The starting design was a 119-residue nanobody set against a largely helical face of an AhpD-family alkylhydroperoxidase-like protein from Acidobacteriota. All structures and binding effects described here were computed, not measured.

Target sequence: MTAPSNNDMPQPRVTEALRFDYLTAFPEGYAKLAAWGHVINNSGVEQSLLELISMRSSTLNGCAMCLDKHSKQAIKAGETTERLFAIAAWRDSPYFTARERAALQWTDAITNIQTGHAPLAAWHEMLIHFTEAEAVQVTHAIANMNSWNRLAIAFRHRVGEK

Starting nanobody: QVQLVESGGGLVQAGGSLRLSCTASGRVTSLFAMAWFRQAPGKEREFLATVRFDVDYIYYMDSVKGRFTISRDKGKNTVYLQMDSLKPEDTAVYYCTAVPSKDSYEEYWGQGTQVTVSS

Predicted structure:
Amino acid sequence: MTAPSNNDMPQPRVTEALRFDYLTAFPEGYAKLAAWGHVINNSGVEQSLLELISMRSSTLNGCAMCLDKHSKQAIKAGETTERLFAIAAWRDSPYFTARERAALQWTDAITNIQTGHAPLAAWHEMLIHFTEAEAVQVTHAIANMNSWNRLAIAFRHRVGEK
Amino acid sequence: QVQLVESGGGLVQAGGSLRLSCTASGRVTSLFAMAWFRQAPGKEREFLATVRFDVDYIYYMDSVKGRFTISRDKGKNTVYLQMDSLKPEDTAVYYCTAVPSKDSYEEYWGQGTQVTVSS
């Protein structure tokens, strides 16, 4: 079974247009946020985990543009569609290692920080599977992706919108 | 269906210079940015510099600021990396990247060009 290409998809329904071209309006802010992402990617934490974090954060915040970008990047890097689909229900899925599950739980805790203030149980689970340096790097990855989610959503950056 | 072709790599002695170029061709509709990365043997890929094509803005990582200069030719969809005062630690495969449309964040990568700096 092959997935349809974007050219084969029904035309998407019109939604609220891009509120403002935020990428053009503040290029230094964009550049610094992107450079932060590149430092994280060069930290040594495996890229497959960083993509899972990006997908989970984007799922929680509801960023369609971010999901589109990061799912395509993950697939190109060898991730499976089964694992990508399972991210929405990762607690009930057998597809993730204990290390990956710790990071997904931490992603939930940091993204919804107002709910539990990054509870101790989630932090202890991180320290089982990550060094302290890695735990900080994962936390930076979560914060960075949440920042992208917020910008894209706030300015209505849509999939395929011109 | 965007192709990126890097050129200008090679062997150079320490203290020397090289100029890399990379052209984005194919389906390039509203070129947003092009960038340079490198990957030394046994290391992760390292972001070096980027140039926007939609606005006049350049950003450098501190590791190369002052020694490397990124520039562009908008008419040719081409990015350059002028590398001066080269050191043996600059030895790496250098990759060009592009975001060929503002409608999509899809990033394209070139095949890379080897730069070797001998002492």

Numbering runs sequentially along each chain, not by an antibody scheme. The binder's CDR1 and CDR2 lay along the target's helical stretch from Leu23 to Ala35, while its framework met target His38 and Asn42. CDR3 reached target Met65, Lys69 and His157 and formed salt bridges with Asp21 and Lys76. Each candidate was made from the incumbent, the best design up to that point.

## Candidate 1: F32G+Y57W

Binder Phe32 had rested on target Leu23 and Tyr30, and binder Tyr57 on Pro27, Glu28 and Ala31. For this variant, predicted affinity versus the starting design was far lower. No reliable pose emerged. Glycine may have removed useful packing, or tryptophan may have crowded the helix.

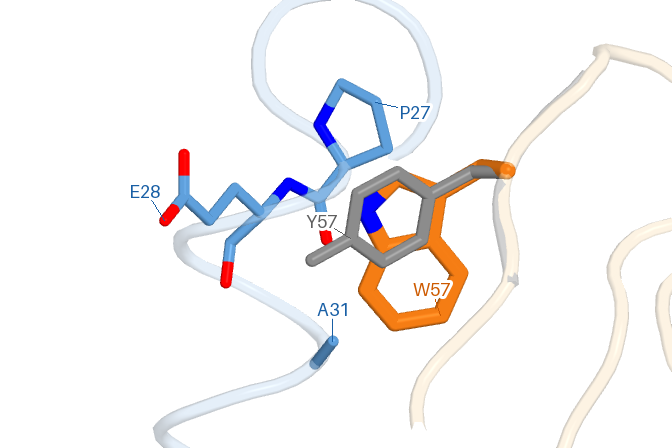
Y57W overlaid on the earlier pose, with the old side chain gray, the new one orange, and target Pro27, Glu28 and Ala31 blue. Dashes in these pictures mark polar contacts in a single prediction; the text follows the consensus of the predictions, so the two can differ.

## Candidate 2: F32Y+Y105I

Binder Phe32 shared target Leu23 with binder Tyr105, which also touched Met65 and Lys69 and hydrogen-bonded to Tyr22 and His157. The variant's affinity was estimated to be lower than the incumbent's. Its placement was uncertain, and neither replacement could be blamed separately.

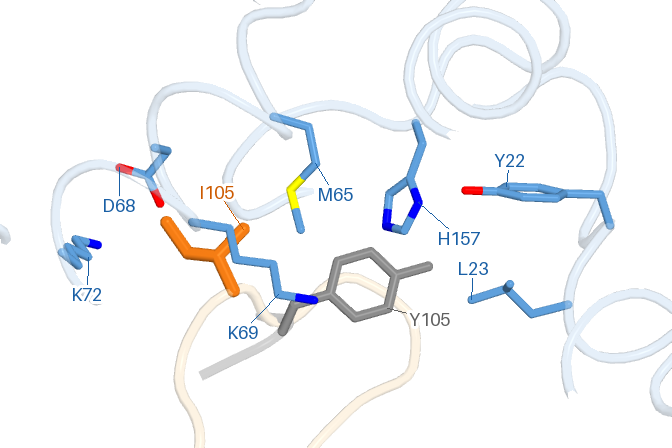
Y105I overlaid on the earlier pose, near target Tyr22, Leu23, Met65, Lys69 and His157.

## Candidate 3: D103N

Asp103, in the binder's CDR3, had grazed target Gly160 and Glu161. The D103N variant was predicted to bind better and became the incumbent. Asn103 only brushed Gly160, so the gain plausibly came from removing a negative charge near Glu161.

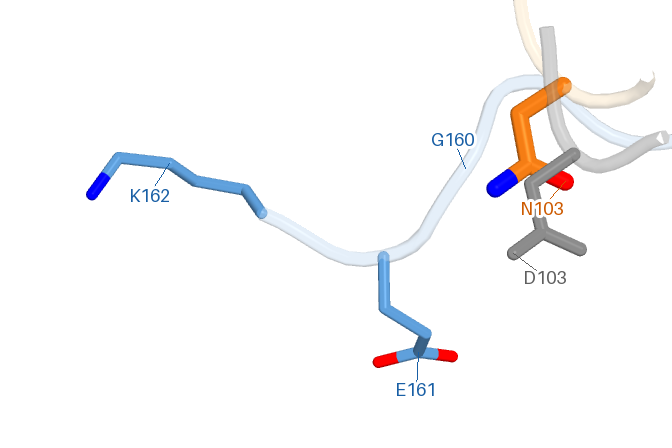
D103N beside target Gly160, Glu161 and Lys162.

## Candidate 4: P100L+E106P

In CDR3, Pro100 had no lasting target contact, while Glu106 paired with target Lys76. With these replacements, the binder was expected to bind far less strongly. It could not be placed reliably. Losing the salt bridge or relocating a rigid proline may have unsettled the loop.

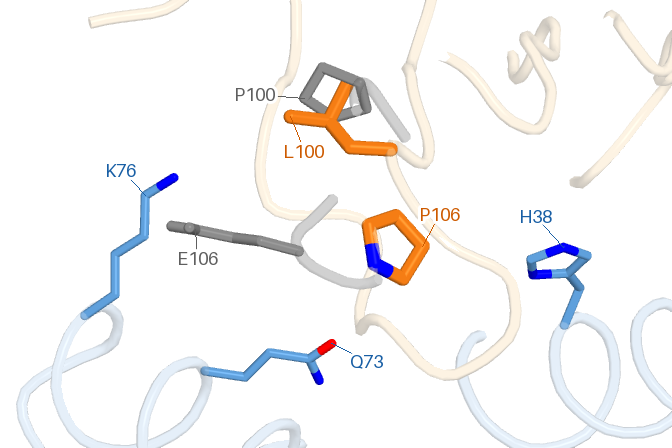
P100L+E106P overlaid on the earlier pose, with target His38, Gln73 and Lys76.

## Candidate 5: R52A+Y108H

Arg52 of CDR2 had hydrogen-bonded to the backbone of target Leu23 and leaned on Tyr30; binder Tyr108 had no persistent partner. Predicted affinity relative to the incumbent was far lower. No dependable pose was found. Loss of the arginine's hydrogen bond was a plausible cause, though not isolated.

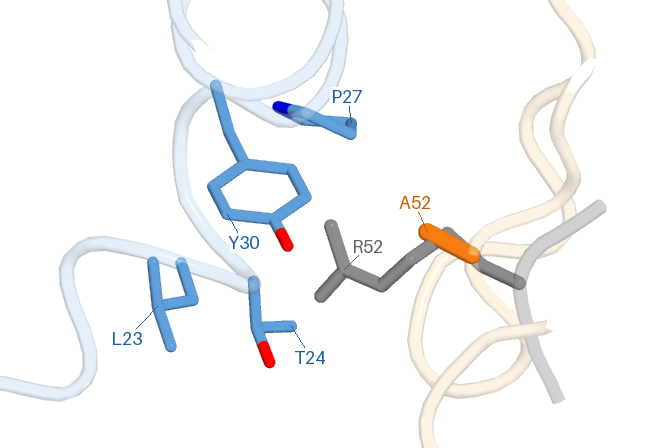
R52A overlaid on the earlier pose, with target Leu23, Thr24, Pro27 and Tyr30.

## Candidate 6: Y59W+Y105F

Tyr59 of CDR2 had covered target Ala31, Lys32 and Ala35, while binder Tyr105 now touched only Lys69. Affinity was estimated to fall far below the incumbent's. The binding geometry remained unresolved; tryptophan may have been too bulky for a close fit against the helix.

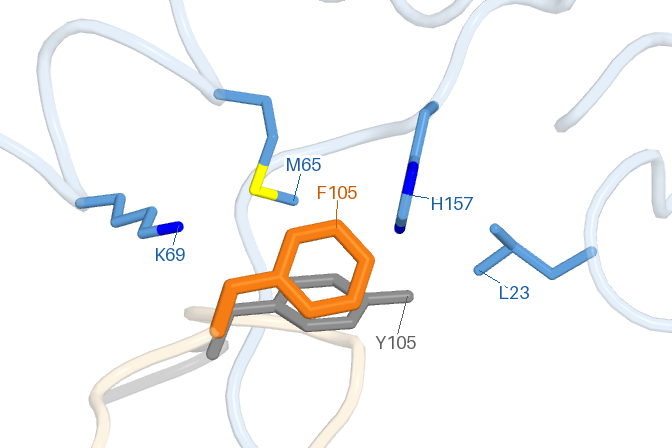
Y105F among target Leu23, Met65, Lys69 and His157.

## Candidate 7: S104N+Y105V

Binder Ser104 had no stable target contact, and its neighbour Tyr105 lay against target Lys69. The variant was predicted to bind better, and both replacements were carried forward. Val105 met Met65 as well as Lys69, binder Lys102 gained packing against target Leu23, and Asn104 remained unengaged. A smaller side chain may have let CDR3 settle differently, although either replacement could have contributed.

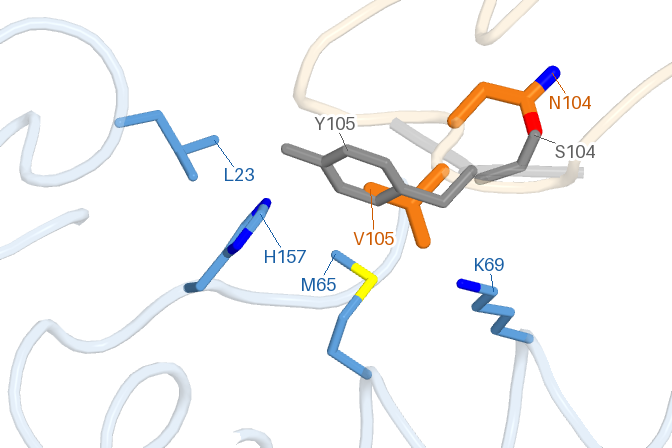
S104N+Y105V with target Leu23, Met65, Lys69 and His157.

## Candidate 8: D54S+K102F

Asp54 of CDR2 had only skimmed target Thr24. Binder Lys102 had paired with Asp21, touched Leu23, hydrogen-bonded to Thr24 and made a backbone hydrogen bond with His157. So edited, the binder was expected to bind much less strongly. No trustworthy pose resulted. Phenylalanine cannot reproduce lysine's polar side-chain interactions, which probably mattered.

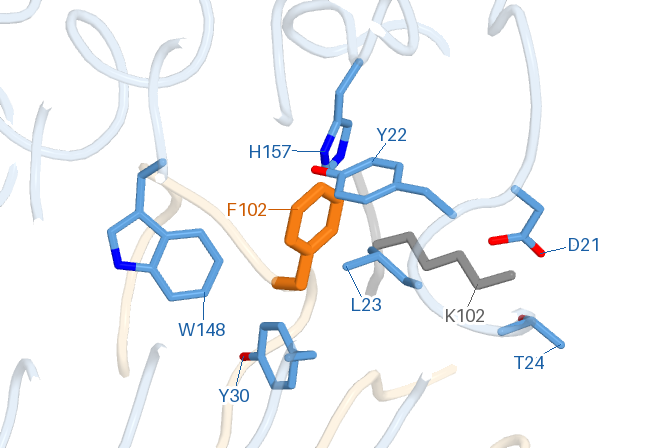
K102F overlaid on the earlier pose, near target Asp21, Leu23, Thr24 and His157.

## Candidate 9: E106R

Binder Glu106 had formed a salt bridge with target Lys76. For E106R, computed affinity versus the incumbent was far lower. The nanobody adopted a different pose, with Arg106 just reaching target Ala98. In this Val105 background, charge reversal apparently cost the salt bridge without compensation.

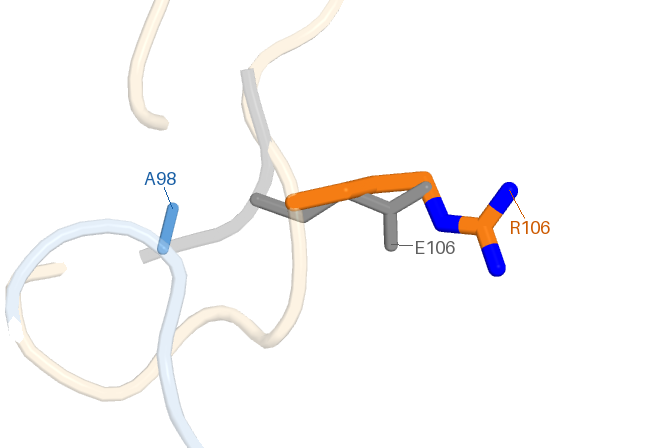
E106R near target Ala98, with the old binder overlaid on the new pose.

## Candidate 10: V105F+E106R

Binder Val105 had contacted target Met65 and Lys69, and binder Glu106 still held Lys76. The variant's affinity was estimated to exceed the incumbent's, and both replacements were kept. Phe105 nestled among target Leu23, Tyr30, Met65 and His157, while Arg106 lay along Lys69 and Lys72. Only Phe105 distinguished this design from candidate 9, suggesting that the ring anchored the loop in a largely hydrophobic patch and allowed arginine to be accommodated.

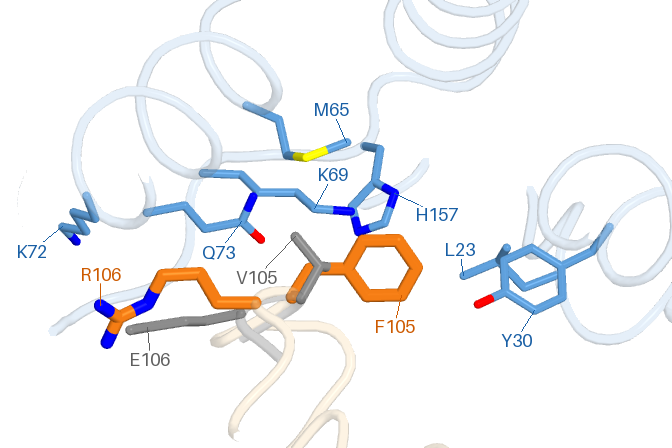
V105F+E106R with target Leu23, Tyr30, Met65, Lys69, Lys72 and His157.

## Candidate 11: V55I+P100L

Val55 of CDR2 had rested on target Thr24; binder Pro100 lacked a regular partner. The variant was predicted to bind worse. Ile55 met target Pro27 instead, and Leu100 stayed unengaged. Binder Phe105 gained contact with Lys69, but binder Lys102 lost its Thr24 hydrogen bond and Arg106 its Lys72 contact, suggesting a poorer seating of CDR3.

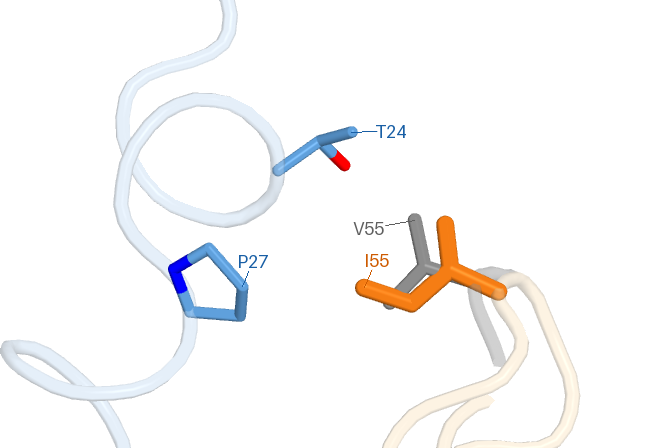
V55I beside target Thr24 and Pro27.

## Candidate 12: N103D

Binder Asn103 by now lay against target Gly160, their backbones hydrogen-bonded. With aspartate restored, the binder was expected to bind less strongly. Asp103 kept no steady contact, and binder Lys102 lost target Asp21, Leu23 and Thr24, although binder Asn104 gained a hydrogen bond to Asp68. As in candidate 3, negative charge seemed unfavorable beside this target loop.

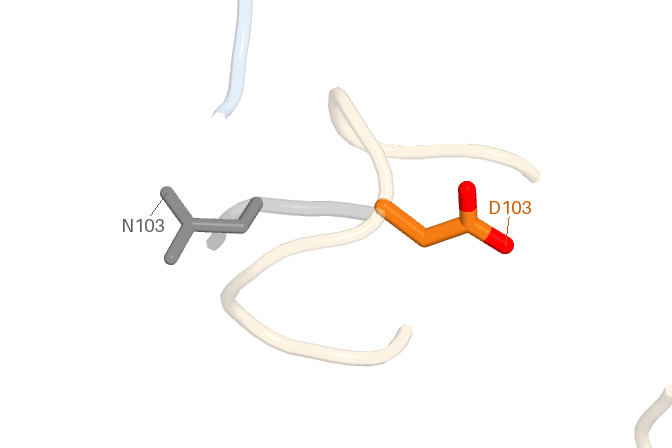
N103D, with the old binder overlaid on the new pose and no target residue close enough to draw.

## Candidate 13: V55N+Y57N

Binder Val55 and Tyr57 had together covered target Thr24, Pro27, Glu28 and Ala31. Predicted affinity against the incumbent's was far lower. No convincing pose emerged; two small amides were probably poor substitutes for nonpolar packing along the helix.

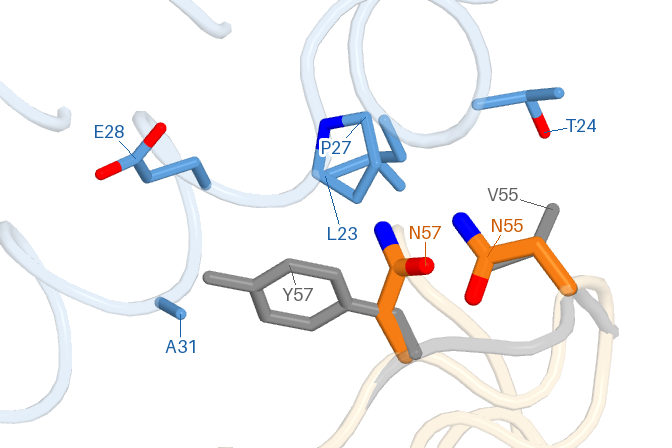
V55N+Y57N overlaid on the earlier pose, with target Thr24, Pro27, Glu28 and Ala31.

## Candidate 14: D56G

Asp56 of CDR2 had made no sustained target contact. The variant's affinity was estimated to be much lower than the incumbent's. Gly56 made none either; binder Arg52 gained packing against target Tyr30, and binder Lys102 lost its Thr24 hydrogen bond. These contacts hardly explained so large a drop, though glycine may have loosened CDR2.

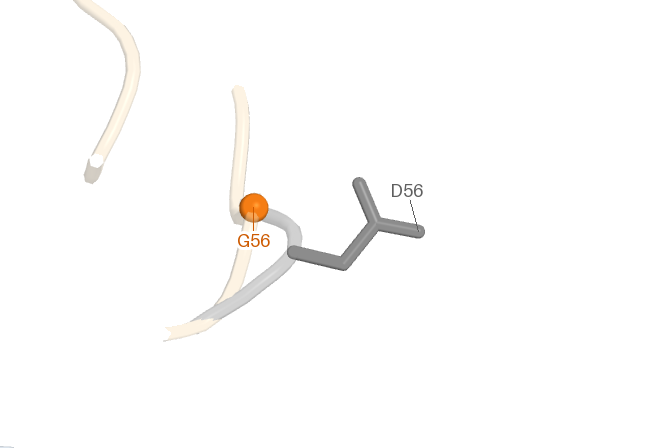
D56G, with no target residue near enough to draw.

## Candidate 15: R52F+V55H

Binder Arg52 had bonded to the backbone of target Leu23, and binder Val55 had touched Thr24. The variant was predicted to bind far worse. Its position could not be established. Phenylalanine's side chain cannot donate that hydrogen bond, and either new ring might have crowded the helix.

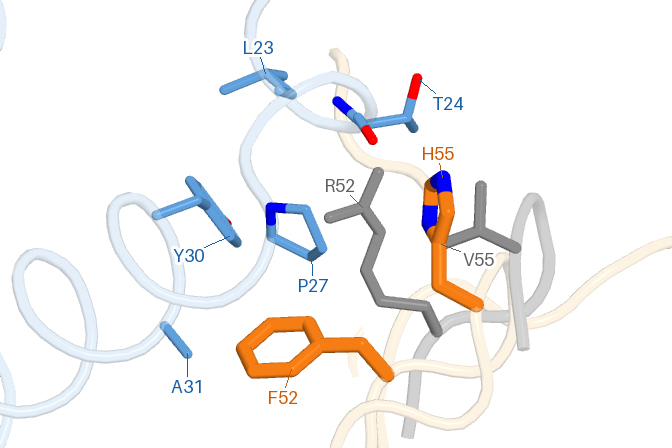
R52F+V55H with target Leu23, Thr24, Pro27, Tyr30 and Ala31.

## Candidate 16: V55H+R106E

Binder Val55 had sat on target Thr24, and binder Arg106 along Lys69 and Lys72. With these replacements, binding was expected to be far weaker. Glu106 regained target Lys76 and His55 touched Thr24 and Pro27, but binder Lys102 lost its Thr24 bond and Phe105 its Tyr30 contact. The restored salt bridge apparently could not offset the other changes.

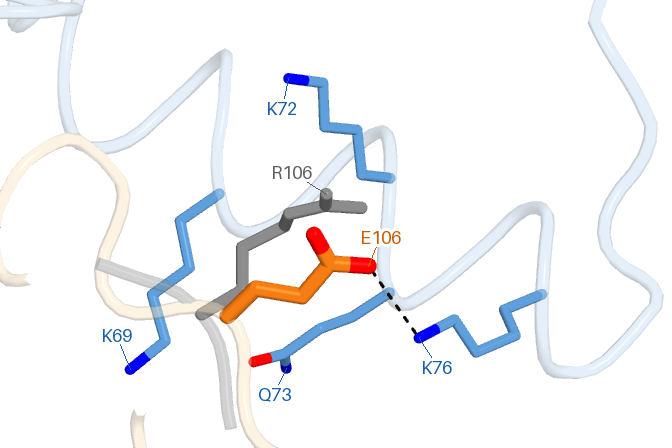
R106E with target Lys69, Lys72, Gln73 and Lys76.

## Candidate 17: R106G

Binder Arg106 had stretched along target Lys69 and Lys72. For R106G, modelled affinity versus the incumbent was far lower. No secure pose was obtained. Glycine presumably gave up that packing and made CDR3 more flexible.

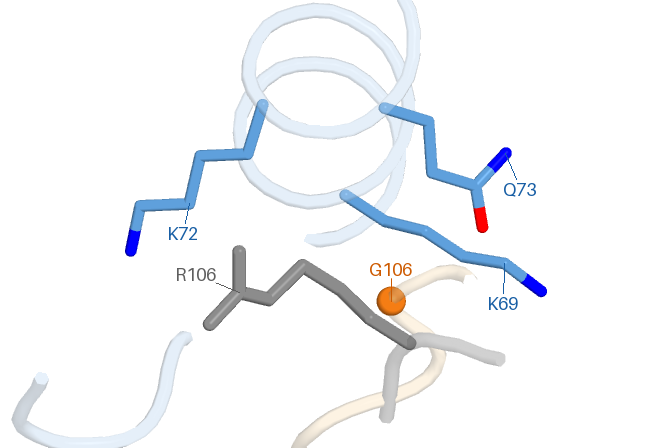
R106G overlaid on the earlier pose, with target Lys69, Lys72 and Gln73.

## The resulting design

Candidate 10 was best overall, differing from the start by D103N+S104N+Y105F+E106R. It was predicted to bind far better than the starting nanobody, with moderate confidence in the modelled interface.

Final sequence: QVQLVESGGGLVQAGGSLRLSCTASGRVTSLFAMAWFRQAPGKEREFLATVRFDVDYIYYMDSVKGRFTISRDKGKNTVYLQMDSLKPEDTAVYYCTAVPSKNNFREYWGQGTQVTVSS

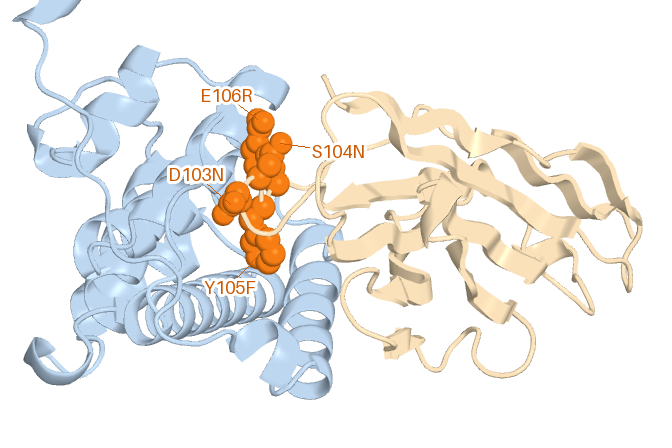
The final complex, with the target pale blue, the binder pale orange and side chains that differ from the start as orange spheres.

In the binder's CDR3, the predictions favored lysine at 102 to meet target Asp21 and Thr24, neutral asparagine at 103 beside Gly160, and phenylalanine at 105 against Leu23, Tyr30, Met65 and His157. Arginine at 106 was accommodated alongside Phe105 but not Val105. Asn104 was never tested alone.

Elsewhere, they favored retaining binder Arg52 as a hydrogen-bond donor, compact Val55, and aromatic Phe32, Tyr57 and Tyr59 along the helix, although this evidence came from paired replacements. The framework contacts went untested. The clearest things to avoid were aspartate at 103 and glycine at 56 or 106.